Student: The target is a hemerythrin-like domain-containing protein from Fibrobacter sp.: MDDVAHYQLGIDEMDVQHQYLFKLFDSLERGTTVSNSTAMKNVLAEIERFLNFHLHAEEYLMRIYEFPGFAVHQSDHENAVTKFLQFLDDFDAGRLNPAALRIFLTGWLMEHSRQSDSLYAVYIKKKREEVFNSAVS

The starting nanobody, numbered sequentially along its chain, is: DVQLVESGGGLVQPGGSLRLSCAASESISDFRFLAWYRQGPGEQRELVAVIYASGGTYYADSVKGRFTISRDNAKNMVYLLMSNLRPEDTAVYYCNRGRLGPWGQGTQVTVSS

Computed backbone of the complex, before any changes:
Amino acid sequence: MDDVAHYQLGIDEMDVQHQYLFKLFDSLERGTTVSNSTAMKNVLAEIERFLNFHLHAEEYLMRIYEFPGFAVHQSDHENAVTKFLQFLDDFDAGRLNPAALRIFLTGWLMEHSRQSDSLYAVYIKKKREEVFNSAVS
Amino acid sequence: DVQLVESGGGLVQPGGSLRLSCAASESISDFRFLAWYRQGPGEQRELVAVIYASGGTYYADSVKGRFTISRDNAKNMVYLLMSNLRPEDTAVYYCNRGRLGPWGQGTQVTVSS
């Protein structure tokens, strides 16, 4: 399989959401140089909101198609959320390192997409093809 | 937004136990997680425990083995069972579904010798 599968799943709604998340993560260093600023709080709030939305939407998609690997995938989501909450504790304490958070989030999303999301993407695309072929016949 | 109301705090001796409750105004079955935080005198709020829709949990090192988080989706409740309480557990305890959302009034836990 080609390397594009590690960054592009071929599921349009998830690929668009991933692109937006990467842009949000990138903004942690751009235009926000003070770790305790209102601008930083606003970016963190948007990341918190959209990350939760995205993970919920992804899990819903996996449940609808009855993806067999759902439980393991959900556990990886939970671990990432826990680490993100720990970074938010650091923000409140005035100890947030925005570069470290950006590296964590970007690195996690890249690896998670390649290792975990790709598995459900292949499964769902196959299921969609099977349903289409059955309806045509 | 969903209202979360904390209760069950009180004064307790070291080594004692309390169970805190978090009542939600809406169904918690749709929440990916709920968490307990605490804020001691003069301190910042810190994460104590998390419970996920899956039933998975996380505990801060300072409370691991002594605190148990649980949820009852039918009652829209999340609980924090605190055992073997220590003076350093003295804090206002809050539940929340996000770190940066609005906070409730919390419930005071005081552990005094």

None of these binders has been made or assayed; their structures and binding effects are predictions.

What does F33L+R99M do?

Tutor: Predicted affinity falls sharply. In the binder's CDR3, Arg99 forms salt bridges with target Asp89 and Asp92. Methionine loses both, and the nanobody shifts, bringing it against target Gln86, Phe87 and Asp90. In CDR1, Leu33 keeps phenylalanine's contact with target Leu85 but leaves Val81. Losing the positive charge is a plausible cause, though the mutations aren't separated. The starting design remains the current lead.

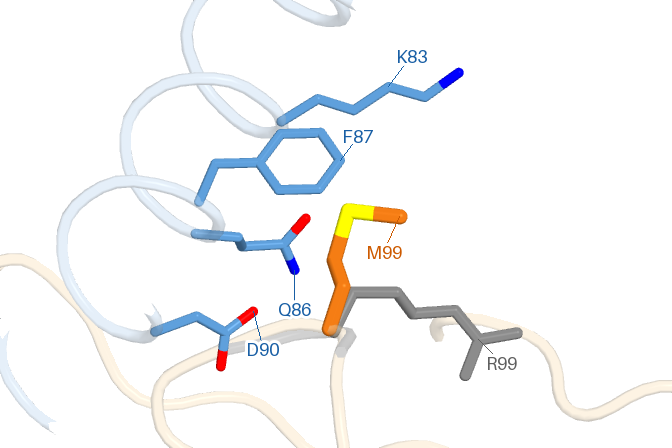
R99M near target Gln86, Phe87 and Asp90, with the old binder laid onto the new pose, the old side chain gray, the new one orange and target residues blue. Throughout, dashed lines are the polar contacts of just the one model drawn; the text counts only contacts that most of the models share.

Student: What about Y58S+L100Q?

Tutor: Computed binding goes down, so neither is kept. In CDR2, Ser58 still touches target Thr82 but lacks tyrosine's hydrogen bond to Gln86. In CDR3, Gln100 hydrogen-bonds to target Glu48 while giving up leucine's contacts with Leu44 and Leu88. A polar amide probably suits that greasy patch poorly.

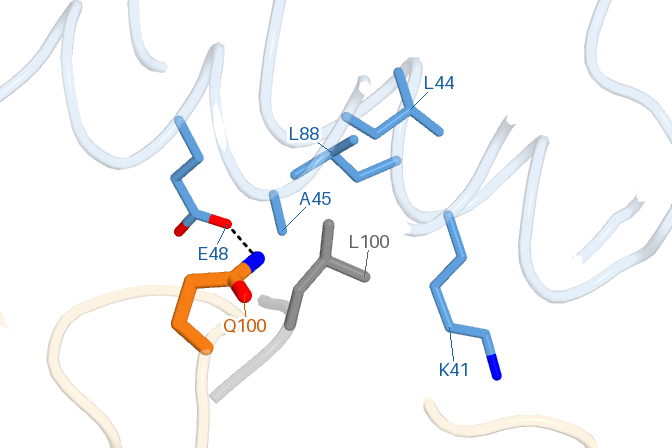
L100Q beside target Leu44, Ala45, Glu48 and Leu88.

Student: How does R32F+G98R fare?

Tutor: The modelled interface improves, and this mutant becomes the current lead. In CDR1, Phe32 gives up arginine's salt bridge to target Glu59, yet lies against Leu55, His56, Glu59 and Val81, a partly nonpolar surface that may suit a ring. In CDR3, Gly98 only grazes target Glu48, whereas Arg98 reaches Arg49. Either mutation, or both, could supply the gain.

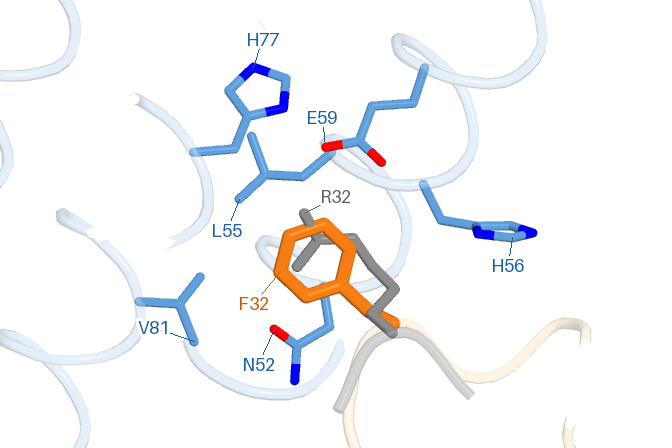
R32F among target Leu55, His56, Glu59 and Val81.

Student: And Y58L+R98G?

Tutor: That pair is expected to hurt badly and is dropped. Binder Leu58 stays against target Thr82 but cannot hydrogen-bond to Gln86, and Gly98 loses the contact with target Arg49. The backbone bond from binder framework residue Leu47 to target Asp89 also goes. New backbone bonds to target Asn52 apparently don't compensate.

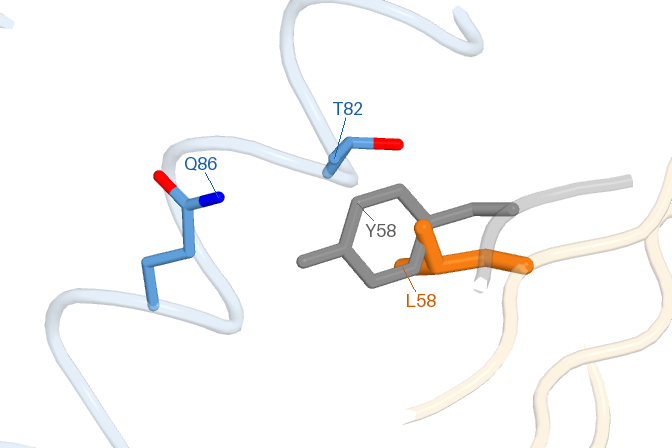
Y58L beside target Thr82 and Gln86.

Student: What happens with F32Y alone?

Tutor: Predicted affinity rises, so Tyr32 joins the current lead. The ring retains its contacts with target Leu55, His56, Glu59 and Val81, and gains a hydrogen bond to Glu59. This single mutation earns the credit, probably because its hydroxyl gives the carboxylate a partner without sacrificing the ring's fit.

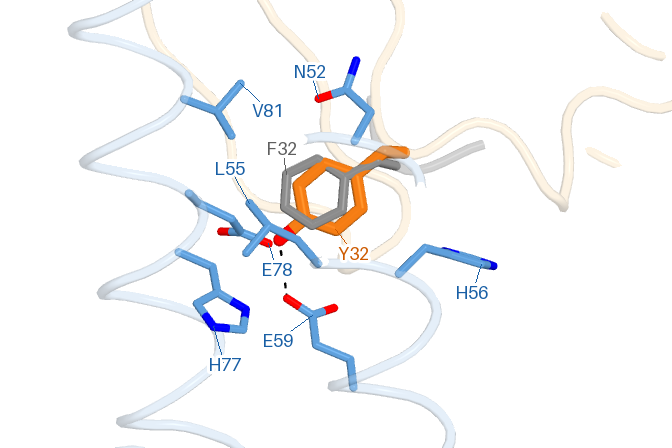
F32Y among target Leu55, His56, Glu59 and Val81.

Student: What does R98G+R99K do?

Tutor: It is predicted to be harmful, and both arginines stay. Binder Lys99 preserves arginine's contacts, including the salt bridges to target Asp89 and Asp92, while Gly98 again leaves target Arg49. That points toward the missing side chain at 98, although a cost from lysine can't be excluded.

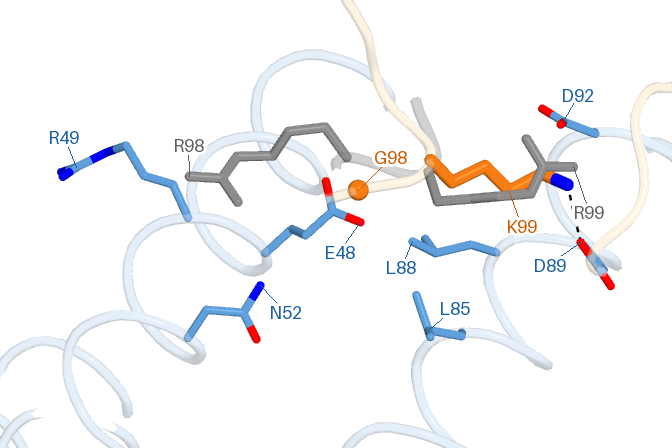
R98G+R99K near target Glu48, Arg49, Asp89 and Asp92.

Student: And Y58D by itself?

Tutor: Computed binding goes down, so Tyr58 is retained. Aspartate makes a hydrogen bond to target Thr82 but loses the one to Gln86. Here the cost belongs to position 58 alone. Tyrosine's length probably lets it span both residues, a helical turn apart, as the short acid cannot.

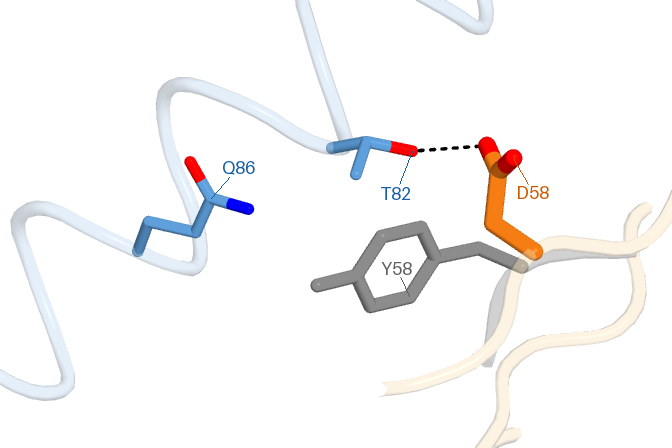
Y58D beside target Thr82 and Gln86.

Student: How about Y32V+S54G?

Tutor: The modelled interface deteriorates severely, and the current lead stands. Of tyrosine's target contacts, Val32 keeps only His56, and the Glu59 hydrogen bond disappears. In CDR2, Gly54 lacks the hydroxyl with which serine bonds to target Glu78. Two target acids thus lose these partners while the contact surface shrinks, which probably explains the fall.

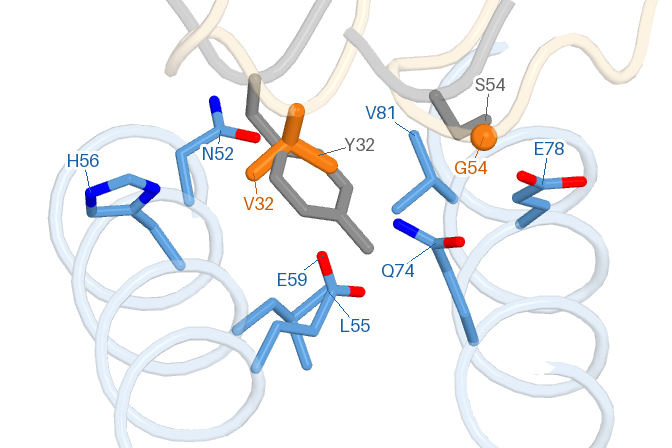
Y32V+S54G near target His56, Glu59, Gln74 and Glu78.

Student: What comes of Y52F+L100F?

Tutor: Computed binding goes up, and both mutations enter the current lead. In CDR2, Phe52 still rests against target Glu78 and Val81, without tyrosine's hydrogen bonds to Thr82 and the Glu78 backbone, so those seem dispensable. Binder Phe100 meets the same target residues as leucine: Lys41, Leu44, Ala45, Leu88 and Phe91. Its larger ring may fill this mostly hydrophobic patch more fully. Binder Arg99 also gains hydrogen bonds to the target backbone at Leu85 and Leu88. Neither mutation can be credited separately.

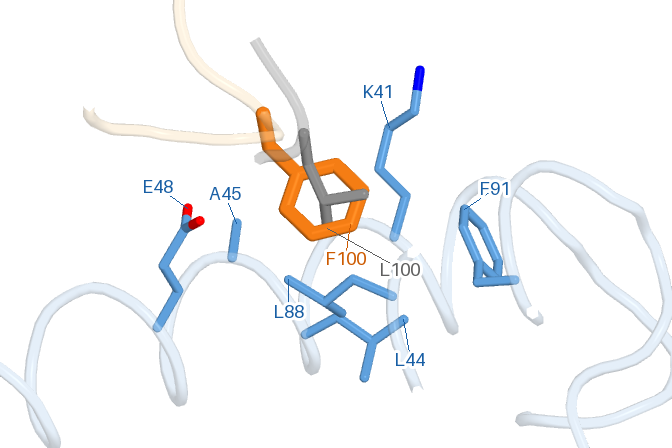
L100F among target Lys41, Leu44, Ala45, Leu88 and Phe91.

Student: What about V50D+R98Y?

Tutor: Predicted affinity falls steeply, and neither is adopted. Binder Tyr98 touches target Glu48 and Arg49 just as arginine does, and CDR2 position 50 only skims target Leu85 either way, so the direct contacts explain little. A partly buried charge at Asp50 might unsettle its neighbors: binder Leu47 and Tyr58 lose their hydrogen bonds to target Asp89 and Gln86.

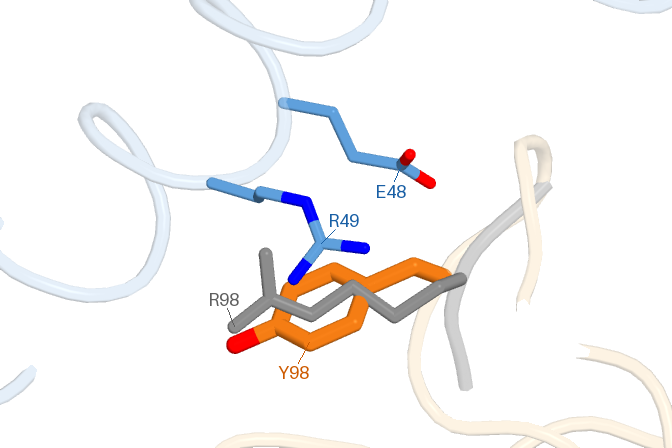
R98Y beside target Glu48 and Arg49.

Student: How does Y58Q+R99I turn out?

Tutor: It is predicted to be very harmful and is set aside. Binder Ile99 keeps the backbone bond to target Glu48 and contact with Leu88, but cannot form salt bridges with Asp89 and Asp92. Binder Gln58 hydrogen-bonds to target Asn79 instead of Gln86. Both changes probably contribute.

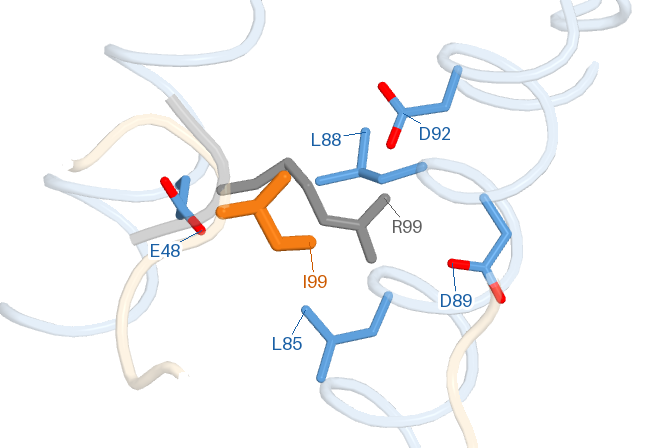
R99I near target Glu48, Leu88, Asp89 and Asp92.

Student: And D30Y+Y58L?

Tutor: The modelled interface deteriorates, leaving the current lead unchanged. CDR1 position 30 hardly reaches target His56 with either side chain. Binder Leu58 again lacks the bond to target Gln86, and binder Leu47 loses its bond to Asp89. Position 58 looks the likelier cause, suggesting that hydrophobic contact with target Thr82 isn't enough.

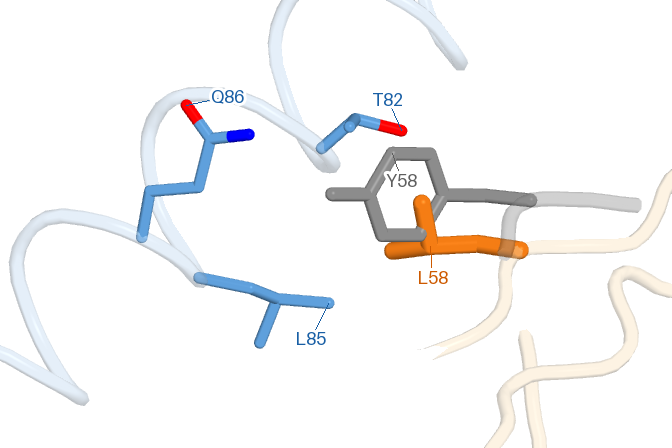
Y58L near target Thr82, Leu85 and Gln86.

Student: What does S54M+F100P do?

Tutor: This mutant is expected to hurt, so it isn't carried forward. Binder Met54 trades the hydrogen bond to target Glu78 for contacts with Arg63, Phe70 and Gln74. Pro100 touches the same target patch as phenylalanine, but is smaller and constrains the backbone. That may be why neighboring Arg99 loses its backbone bond to target Glu48.

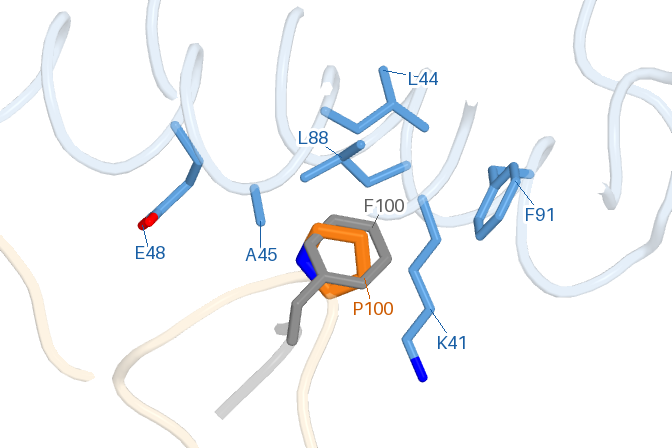
F100P among target Leu44, Ala45, Glu48, Leu88 and Phe91.

Student: How about D30Y+F33L?

Tutor: It is predicted to be harmless, with no clear gain, so the current lead stays. Binder Tyr30 remains at the fringe near target His56. Leu33 only brushes target Asn52, Val81 and Leu85, where phenylalanine sits closely, yet that seems to cost little. This strengthens the suspicion that R99M drives the loss in F33L+R99M.

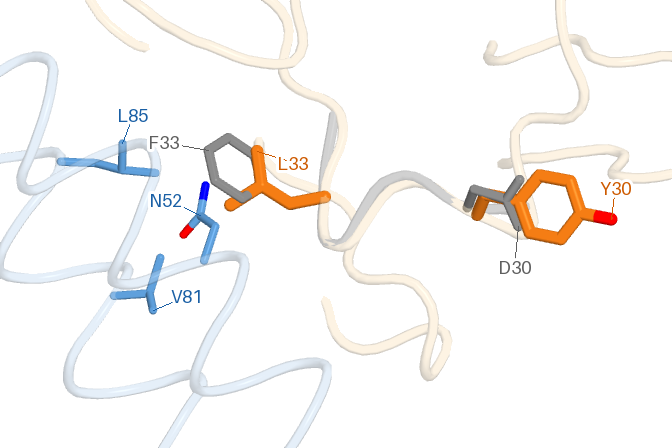
D30Y+F33L, with target Asn52, Val81 and Leu85.

Student: What happens with F52L+F100Y?

Tutor: Predicted affinity falls, and both phenylalanines are kept. Binder Leu52 holds on to target Glu78 but loses Val81. Tyr100 gains a hydrogen bond to target Asp92 while leaving Leu44 and Leu88, as though the hydroxyl draws the ring off the hydrophobic patch. Binder Tyr58 also loses its bond to target Gln86. Unlike F32Y, this mutant gains a bond at the expense of the ring's existing contacts.

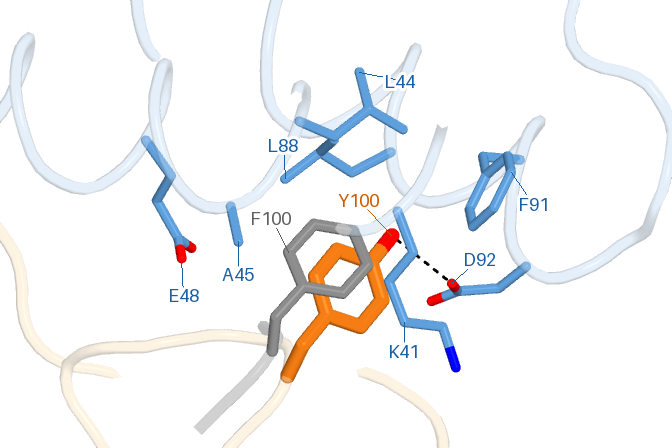
F100Y near target Leu44, Leu88, Phe91 and Asp92.

Student: And S54Y+R99L?

Tutor: Computed binding goes down, so the pair is discarded. Binder Tyr54 swaps the bond to target Glu78 for one to His56, and touches Glu59, Arg63 and Gln74. Leu99 loses the salt bridges and lies by target Glu48 and Arg49. Binder Arg98 now pairs with target Asp89, which may cushion the loss and suggests that this acidic spot favors a positive partner.

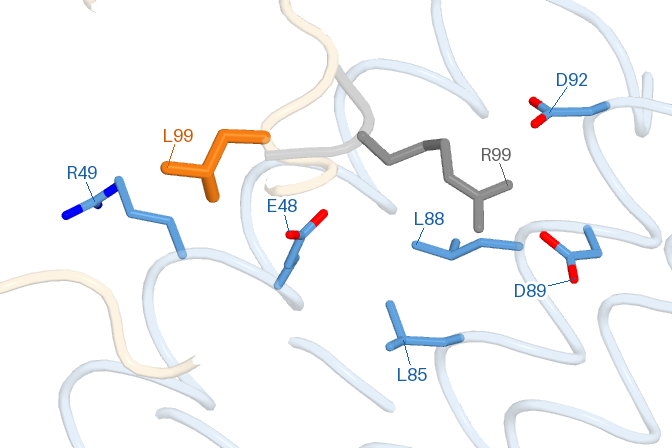
R99L near target Glu48, Arg49, Asp89 and Asp92.

Student: What about Y32H+Y58N?

Tutor: The modelled interface deteriorates, and both tyrosines remain. Binder His32 still hydrogen-bonds to target Glu59, though it exchanges contact with His56 for His77. Asn58 scarcely reaches target Thr82 and loses Gln86. That fits the other replacements of Tyr58, leaving histidine's own effect uncertain.

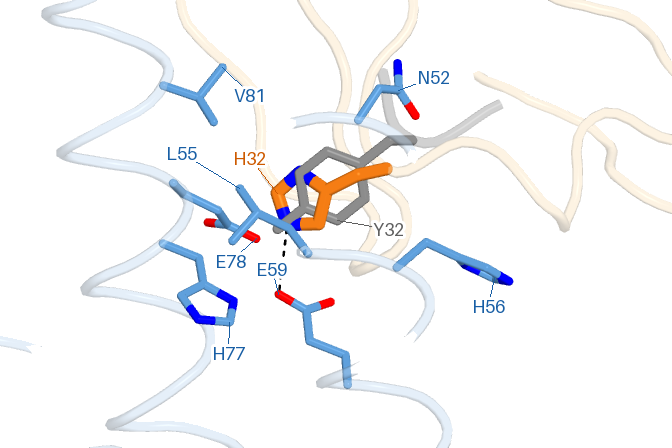
Y32H among target Asn52, Leu55, His56, Glu59 and His77.

Student: How does F52I+R99A fare?

Tutor: Predicted affinity falls a long way, and neither is kept. The nanobody adopts a different pose. Binder Ile52 lies against target Ala45, away from phenylalanine's partners Glu78 and Val81, while Ala99 sits by target Glu48 and Asn52 with no salt bridges. Losing arginine's anchoring probably contributes to the rearrangement, as may losing the ring at 52.

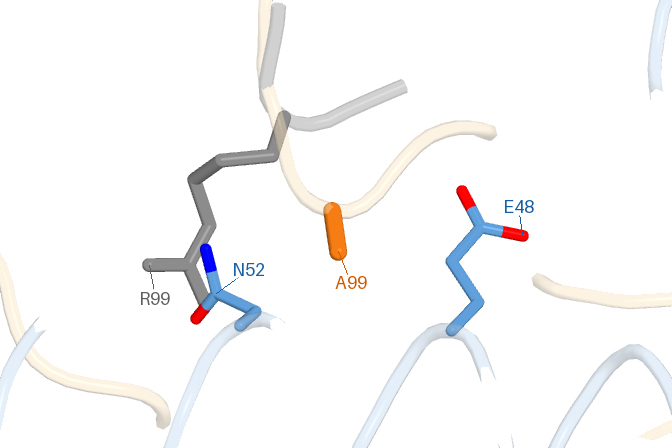
R99A near target Glu48 and Asn52, with the old binder laid onto the new pose.

Student: Which design comes out best overall?

Tutor: The current lead, carrying R32Y+Y52F+G98R+L100F relative to the start. Its computed binding is far better, and its interface is predicted with confidence. Its sequence is: DVQLVESGGGLVQPGGSLRLSCAASESISDFYFLAWYRQGPGEQRELVAVIFASGGTYYADSVKGRFTISRDNAKNMVYLLMSNLRPEDTAVYYCNRRRFGPWGQGTQVTVSS

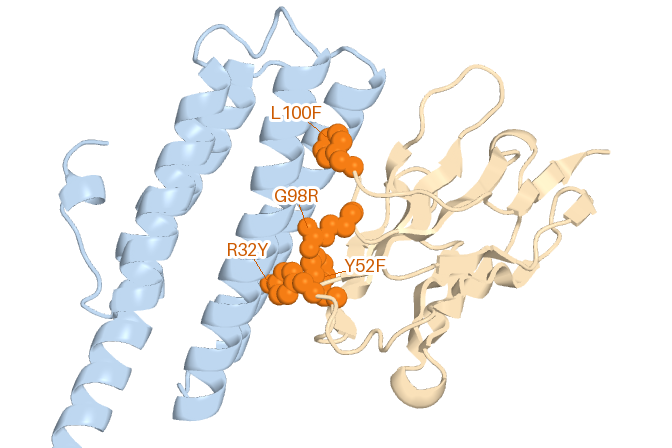
The whole final complex, with the target pale blue, the binder pale orange and the side chains that differ from the start as orange spheres.

Student: So what does this target want from a binder?

Tutor: The predictions favor aromatic rings spread across its helices, together with a well-placed positive charge. They favor arginine at binder position 99, facing target Asp89 and Asp92, and phenylalanine at 100, against target Leu44, Leu88 and Phe91. The clearest evidence, from single mutations, supports two binder tyrosines that combine close contact with a hydrogen bond: Tyr32 to target Glu59, and Tyr58 to target Gln86.

With evidence only from paired mutations, as at 99 and 100, they also favor binder Phe52 against target Val81, Ser54 bonded to target Glu78, and Arg98 alongside target Glu48 and Arg49. Binder positions 30 and 33 appear more tolerant.

The predictions argue against removing the charge at 99, replacing Tyr58, shrinking 32 to valine or 98 to glycine, putting a polar side chain or proline at 100, and possibly placing an acid at 50. A new hydrogen bond seems most likely to help when the contacts around it are preserved.